The starting design is a 93-residue minibinder aimed at an RNA polymerase sigma factor (TIGR02999 family) from Tahibacter, or possibly one domain of that protein. All structures here are computed, and each gain or loss is a model's estimate of the interface, with nothing measured.

Target: MPADSSTTEIDNWLQRWQGGDREAEQRLIAALYPALKAIAQRSLRPLSHQLSLRATDLAHEAYLRIAGQRADWQGRAHFLGIAARVTRRVLIDLVRERQAEKRGAGLQIVSLNIDPEHDSDATADSSPIDWLQLEQALQQLEGRDPIAGRVVELRYFGGLNNDEVAVLLEISVATVVRHWKFARAWLHRRL

Starting design: EKLFRLTEEDEEDIKDVLIYFFKEKGISDSTAKEAANKVANILKNIKSPDEYWSEIKEIAAYLADSDDDDDDDDDADDILYALARLAFFYKRQ

Folding the sequences together gives this model.
């Protein structure tokens, strides 16, 4: 299936941006901002009521860190994969900073369905969980099965589909699906 | 000489993960619990990788017959993959 023209344009703008083209950067921001905001929204969903942090603020901070890296961009999917990782790192730093300031109580977070096909909002009726426990479980998964951890990062946080993840990680779609199913089962216990 | 060193907490973690996974495949609660217990006992006592592989192939085949009919040809492979990954997950400590 041929790549759509907007994907080809984003690839071109990414290369020009690496070369310092400010017009390309402006076009990239406009084209990719909805995806960056969606990544930030997914990362904040467990914490939406407790950090007083907006998705736009998180997306902006993540963008600044991404822009400072001057990476050798391999296309839209590669960019969004890095964005998901950076956004998660920024959020970890912010949560730990906020907990150090507020003694005694952990942050309450709503339980989430980690299935992207069930991308419904968390409800107030969901059981509270400690966000640091969720993050520790994700780090444990990554440490024991780096590909499974990467699949969660790209699928759930990055919003990439199975085909995009398969290409990015250089594994079969079937392998992506199997890693995702295992990771869901493993993480379910930590919810 | 055992292949894995599992704590009691590891054993409970394995069972909970497996019960969740099997029920997502449409396997009944009682069958999921029975199979999860069997896998946990195998991991606890098994001494060779070849023996483990033989055991999980039988379990995966059995469970694929017990689940929802919609995905029969992929279910045994999915179950087998999960059981194999679980072993690597706990062996690398």
């Amino acid at each position: 299936m041929p790549a759509d023209s907007s994907t080809t344009e984003i690839d071109n703008w990414l290369q020009r941006w690496q070369g310092g083209d400010r017009e390309a950067e402006q076009r990239l921001i406009a084209a990719l901002y909805p995806a960056l905001k969606a990544i930030a929204q997914r990362s904040l969903r467990p914490l939406s009521h407790q950090l007083s942090l907006r998705a736009t603020d998180l997306a902006h901070e993540a963008y600044l860190r991404i822009a400072g890296q001057r990476a050798d961009w391999q296309g839209r999917a590669h960019f969004l994969g890095i964005a998901a990782r950076v956004t998660r790192r920024v959020l970890i730093d912010l949560v730990r900073e906020r907990q150090a300031e507020k003694r005694g109580a952990g942050l309450q977070i709503v339980s989430l369905n980690i299935d992207p096909e069930h991308d419904s909002d968390a409800t107030a009726d969901s059981s509270p969980i400690d966000w640091l426990q969720l993050e520790q479980a994700l780090q444990q998964l990554e440490g024991r099965d780096p590909i499974a951890g990467r699949v969660v990062e790209l699928r759930y946080f990055g919003g990439l589909n199975n085909d995009e993840v398969a290409v990015l990680l250089e594994i079969s779609v079937a392998t992506v699906v199997r890693h995702w199913k295992f990771a869901r089962a493993w993480l379910h216990r930590r919810l | 000489e055992k292949l894995f060193r599992l704590t009691e907490e590891d054993e409970e973690d394995i069972k909970d993960v497996l019960i969740y996974f099997f029920k997502e495949k449409g396997i009944s609660d009682s069958t999921a619990k029975e199979a999860a217990n069997k896998v946990a006992n195998i991991l606890k006592n098994i001494k060779s990788p070849d023996e483990y592989w033989s055991e999980i192939k039988e379990i995966a085949a059995y469970l694929a017959d017990s689940d929802d009919d919609d995905d029969d040809d992929d279910d045994a492979d999915d179950i087998l993959y999960a059981l194999a990954r679980l072993a690597f997950f706990y062996k690398r400590q």

The binder lays its first and fourth helices against a mostly helical site near the target's C-terminus. From helix 1, V17, Y20 and F21 gather around the target's A185, while D13, D16 and E24 pair with target arginines. From helix 4, R85, L86 and F89 cover the target's F182, and D77 and D78 pair with its R178. Target residues at this site are numbered 140 and above, and every change is in the binder. Each design is compared with the template, the best design so far.

## Design 1: Y81F and F89V

With Y81F and F89V, the modelled interaction gets stronger. Both lie in helix 4. F81 still rests against the target's R178 and H179, but loses the tyrosine's hydrogen bond to H179. The smaller V89 gives up contact with L141 and D145, keeps F182 and W186, and gains a backbone hydrogen bond with R144. Y20 also picks up a hydrogen bond to R184. Neither change can be credited alone, and both enter the template.

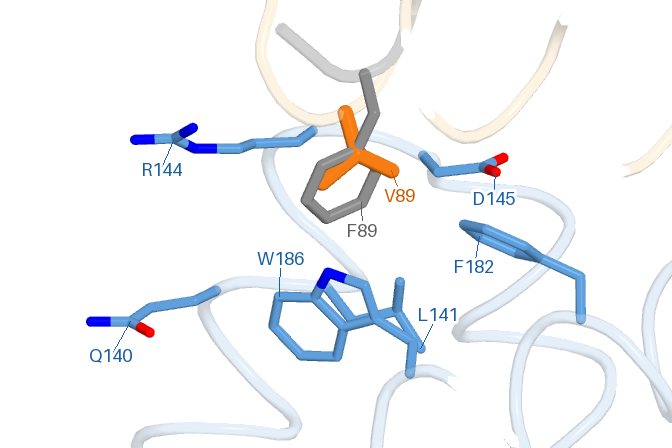
F89V near the target's L141, R144, F182 and W186, with the old side chain gray, the new one orange and target residues blue. Each close-up shows one of several predicted models, with close polar atoms joined by dashes; the discussion ignores those that don't recur across predictions.

## Design 2: F21Y

F21Y, in helix 1, strengthens the modelled interaction. Either ring lies against the target's K181 and A185, and the added hydroxyl finds no evident partner. Elsewhere, Y20 loses its bond to R184, D78 its salt bridge with K181, and F88 its contact with D145. These contacts leave the gain unexplained. Y21 is carried forward.

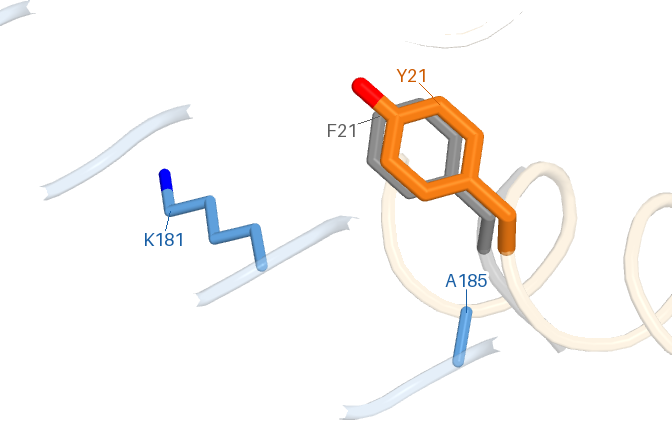
F21Y beside the target's K181 and A185.

## Design 3: V89L

After V89L, the modelled interaction is stronger. Leucine reaches the target's L141 while keeping F182, W186 and the backbone hydrogen bond with R144. The binder's Y21 and A82 now touch F182 too, and F88 returns to D145. The longer side chain probably fills this hydrophobic patch better than valine does. L89 joins the template.

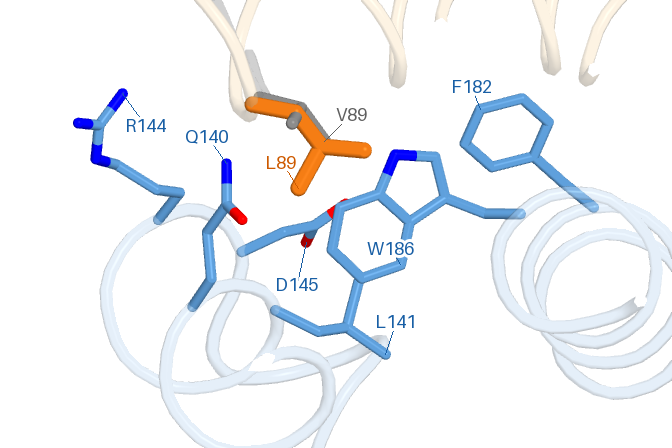
V89L among the target's L141, R144, F182 and W186.

## Design 4: R85S and F88I

R85S with F88I makes the modelled interaction much weaker, and no reliable placement of the binder emerges. In the template, R85 forms a salt bridge with the target's D145 and lies across H179 and F182, while F88 touches D145. Serine has neither arginine's charge nor its reach, a plausible cause, though this pair cannot separate the two changes. The template stays.

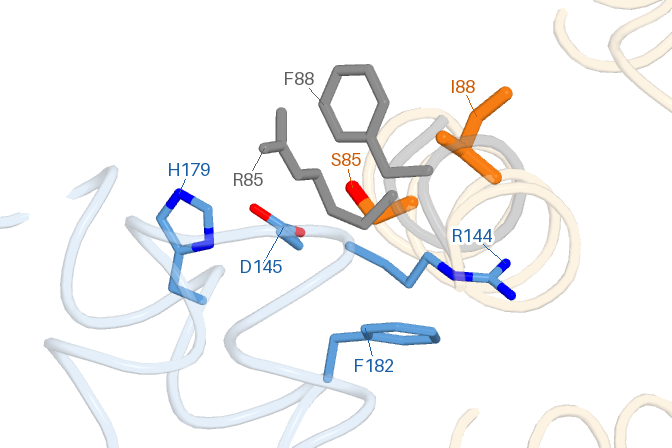
F88I and R85S laid onto the earlier pose, near the target's R144, D145, H179 and F182.

## Design 5: F88I and K91A

Combining F88I and K91A gives a stronger modelled interaction. Position 88 trades contact with the target's D145 for contact with R144. In the loop after helix 4, K91 only grazed R144, whereas A91 makes a backbone hydrogen bond with it. L89 also settles against R144, and Y90 against W186. Removing a positive charge near an arginine may help, though the credit cannot be divided. Both changes are kept, and the tolerance of I88 here points to R85S as the problem in design 4.

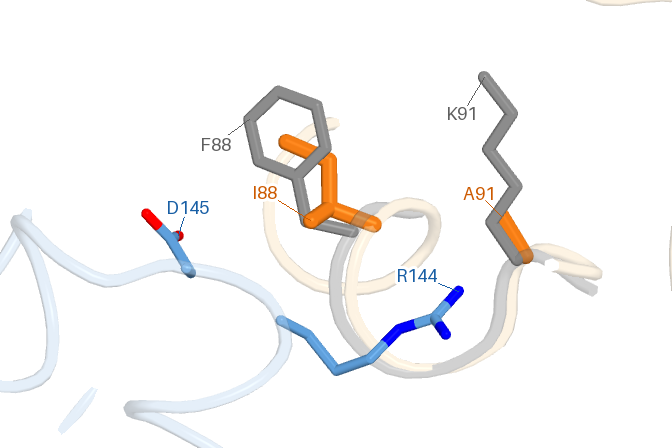
F88I and K91A by the target's R144 and D145.

## Design 6: Y20T and R85M

The pair Y20T and R85M sharply weakens the modelled interaction, and the binder adopts a different pose. Y20 had covered the target's A185 and H188, but T20 holds no consistent contact. M85 ends up against the target's A30 and Y33, outside the original site. Methionine is long but cannot pair with D145, and threonine lacks tyrosine's broad face, so either loss could be responsible. Neither change is kept.

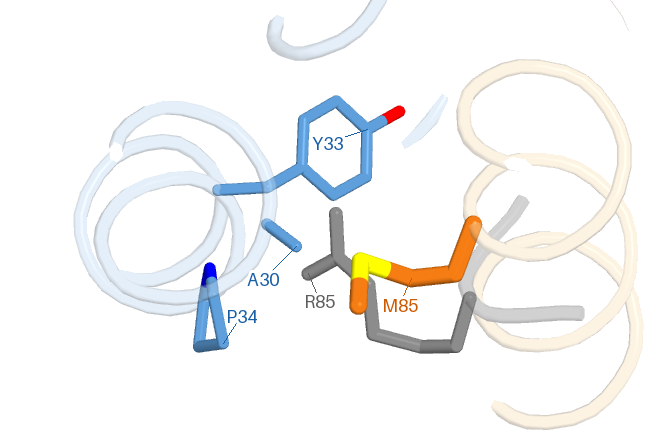
R85M near the target's A30, Y33 and P34, with the old binder laid onto the new pose.

## Design 7: R85S and L89V

With R85S and L89V, the modelled interaction becomes far weaker, leaving no dependable pose. The changes remove the arginine that pairs with the target's D145 and shorten the side chain that reaches L141. Since earlier templates accommodated V89, suspicion falls mainly on the loss of R85. The template is retained.

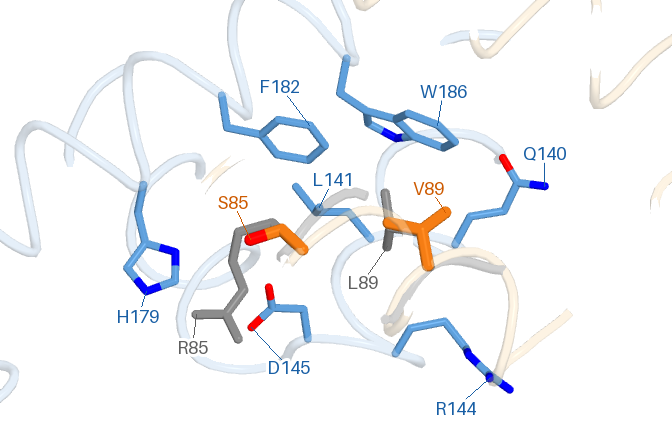
L89V and R85S laid onto the earlier pose, near the target's L141, D145, H179, F182 and W186.

## Design 8: Q93M

Q93M leaves the modelled interaction essentially unchanged. The binder's terminal glutamine leans on the target's R144, while methionine makes no lasting contact. That peripheral touch apparently contributes little. The template keeps Q93.

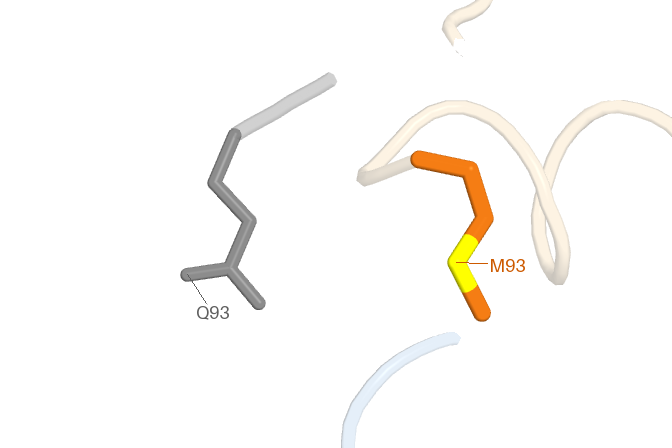
Q93M, with the old binder laid onto the new pose and no target residue near enough to draw.

## Design 9: F81M and R92Q

F81M and R92Q together yield a much weaker modelled interaction, with the binder's position uncertain. F81 had presented a flat ring to the target's R178 and H179, whereas R92, in the terminal loop, only brushed R144. Exchanging the ring for a flexible chain is the likelier cause, though it is not tested alone. Both changes are dropped.

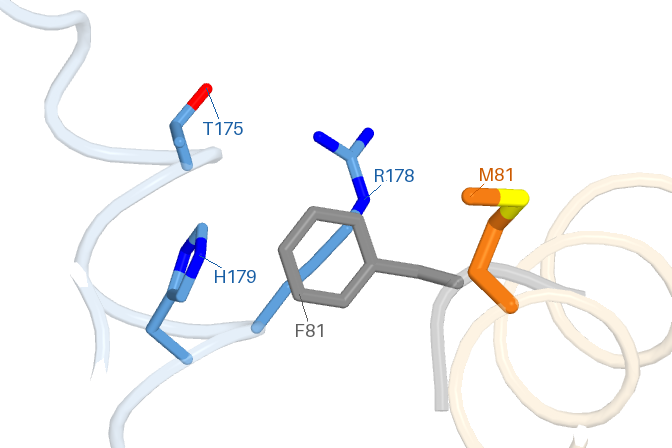
F81M beside the target's T175, R178 and H179.

## Design 10: A82F and L89E

Under A82F and L89E, the modelled interaction weakens greatly and no convincing pose remains. A82 sits at the edge of the target's F182, where a large ring may not fit. L89 contacts L141, F182 and W186, and burying a carboxylate there would probably be costly, even with R144 nearby. Either could explain the result, and the template stands.

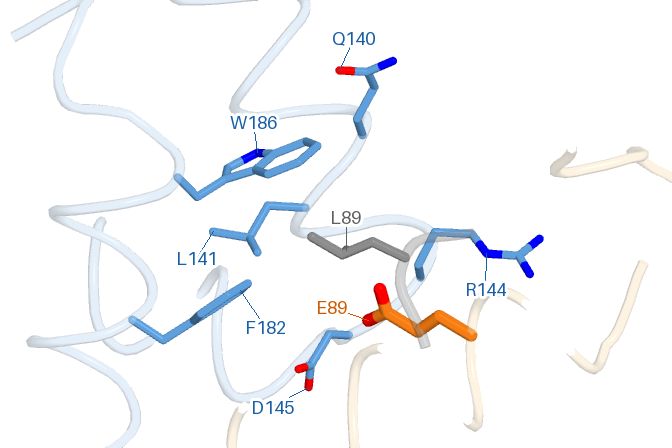
L89E laid onto the earlier pose, among the target's L141, R144, F182 and W186.

## Design 11: D16L and Y20F

D16L plus Y20F, both in helix 1, leaves the modelled interaction far weaker and the pose unresolved. D16 had offered a salt bridge to the target's R189 and a hydrogen bond to H188, neither of which a leucine side chain can supply. F20 retains the ring that lay on A185 and H188, so it seems the milder change, though that is unproven. Neither is adopted.

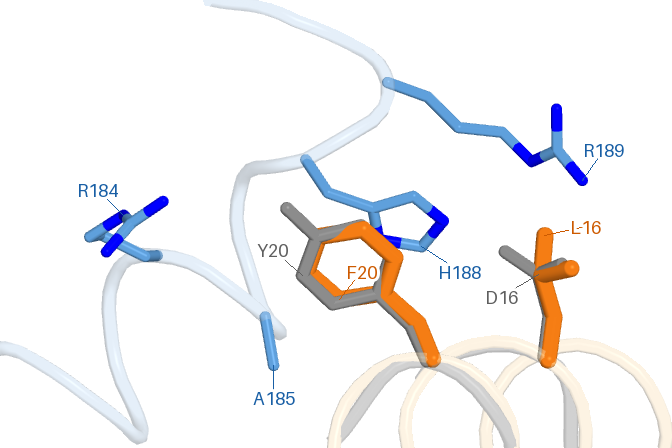
Y20F and D16L laid onto the earlier pose, near the target's R184, A185, H188 and R189.

## Design 12: K25E

On its own, K25E makes the modelled interaction much weaker, with no trustworthy pose. K25, in helix 1, sits near the target's K181, so reversing its charge might be expected to turn repulsion into attraction. The contacts do not explain why the prediction goes the other way. K25 stays.

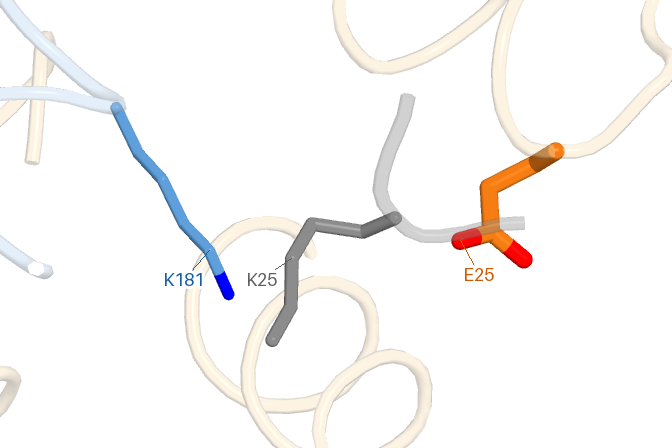
K25E laid onto the earlier pose, beside the target's K181.

## Design 13: D16E and A91L

With D16E and A91L, the modelled interaction holds about level. E16 preserves the salt bridge with the target's R189 but loses the hydrogen bond to H188, suggesting that the charge matters more. L91 keeps the backbone hydrogen bond with R144, which needs no particular side chain. The template is unchanged.

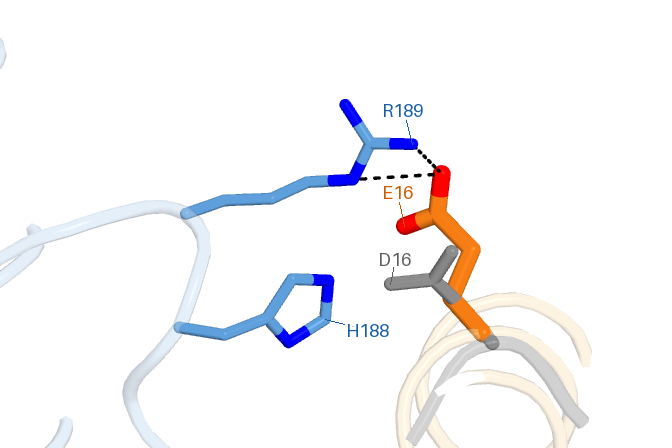
D16E next to the target's H188 and R189.

## Design 14: D78Q

D78Q weakens the modelled interaction by a wide margin. In helix 4, D78 forms a salt bridge with the target's R178, while neutral Q78 only skims R178 and K181. As the sole change, it argues that this basic patch favors a negative partner. D78 is retained.

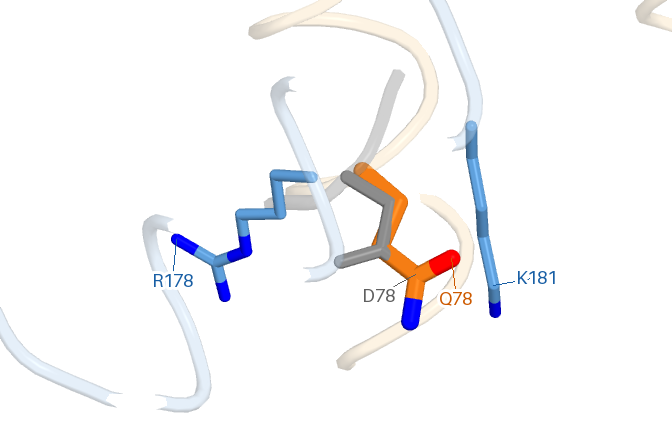
D78Q facing the target's R178 and K181.

## Design 15: E24L

The modelled interaction gets weaker with E24L. In helix 1, E24 has only a glancing contact with the target's R184, and L24 an equally light one with K181. D13 gains a salt bridge with R189 and L89 a backbone hydrogen bond with R144, while I88 loses R144. An acid may suit these basic surroundings even without a close pairing. E24 remains in the template.

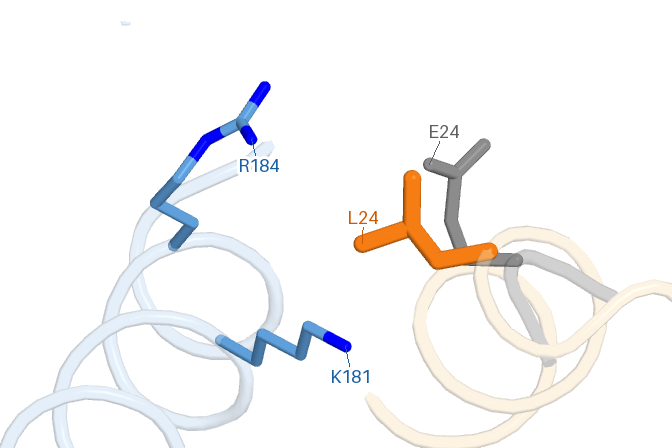
E24L near the target's K181 and R184.

## Design 16: D16S and F81D

D16S and F81D produce a far weaker modelled interaction, and the binder cannot be placed with confidence. Serine removes the charge facing the target's R189, and aspartate removes the ring against R178 and H179. Both losses echo designs 9 and 11, but their shares are unknown. Neither change is carried forward.

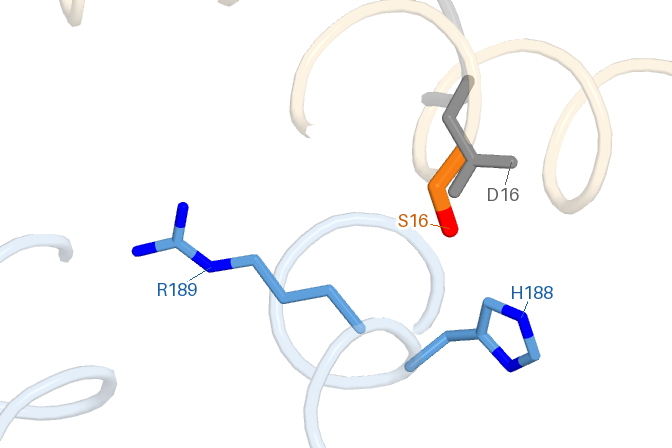
D16S beside the target's H188 and R189.

## The resulting binder

The best overall is design 5, which differs from the start by F21Y, Y81F, F88I, F89L and K91A. Its modelled interaction is much stronger than the starting design's, and its interface is predicted with confidence.

Final design: EKLFRLTEEDEEDIKDVLIYYFKEKGISDSTAKEAANKVANILKNIKSPDEYWSEIKEIAAYLADSDDDDDDDDDADDILFALARLAILYARQ

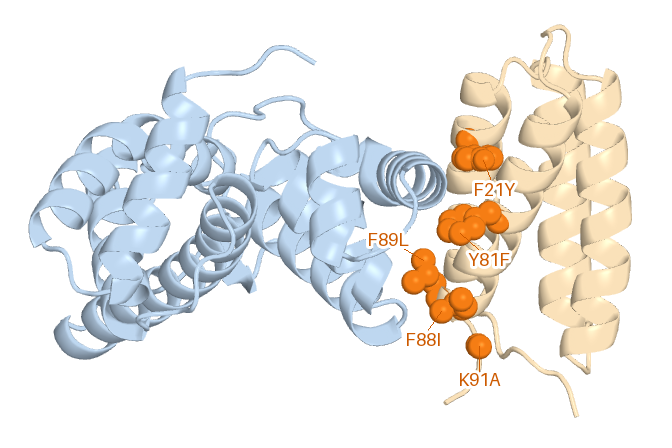
The whole final complex, with the target pale blue, the binder pale orange and side chains that differ from the start as orange spheres.

## What the target favors

The predictions favor a hydrophobic center with charged partners around it. On helix 4, leucine at 89 suits the target's L141, F182 and W186 better than valine, with L86 and Y90 alongside. A ring at 81 covers R178 and H179. On helix 1, V17, Y20 and Y21 surround A185, with tyrosine preferred to phenylalanine at 21.

Around this center, the predictions favor aspartate at 78 for the target's R178, an acid at 16 for R189, and arginine at 85 for D145 and F182. The evidence is direct for 78, but comes from paired changes for 16, 81 and 85. Near R144, I88 and A91 are favored as a pair, and positions 91 and 93 tolerate some variation.

The changes to avoid, by these predictions, are those that neutralize the three charged partners, remove the rings at 20 or 81, or combine bulk at 82 with charge at 89. E24 is better kept than made leucine, and K25 better kept than made glutamate, despite the like charge of the target's K181 nearby.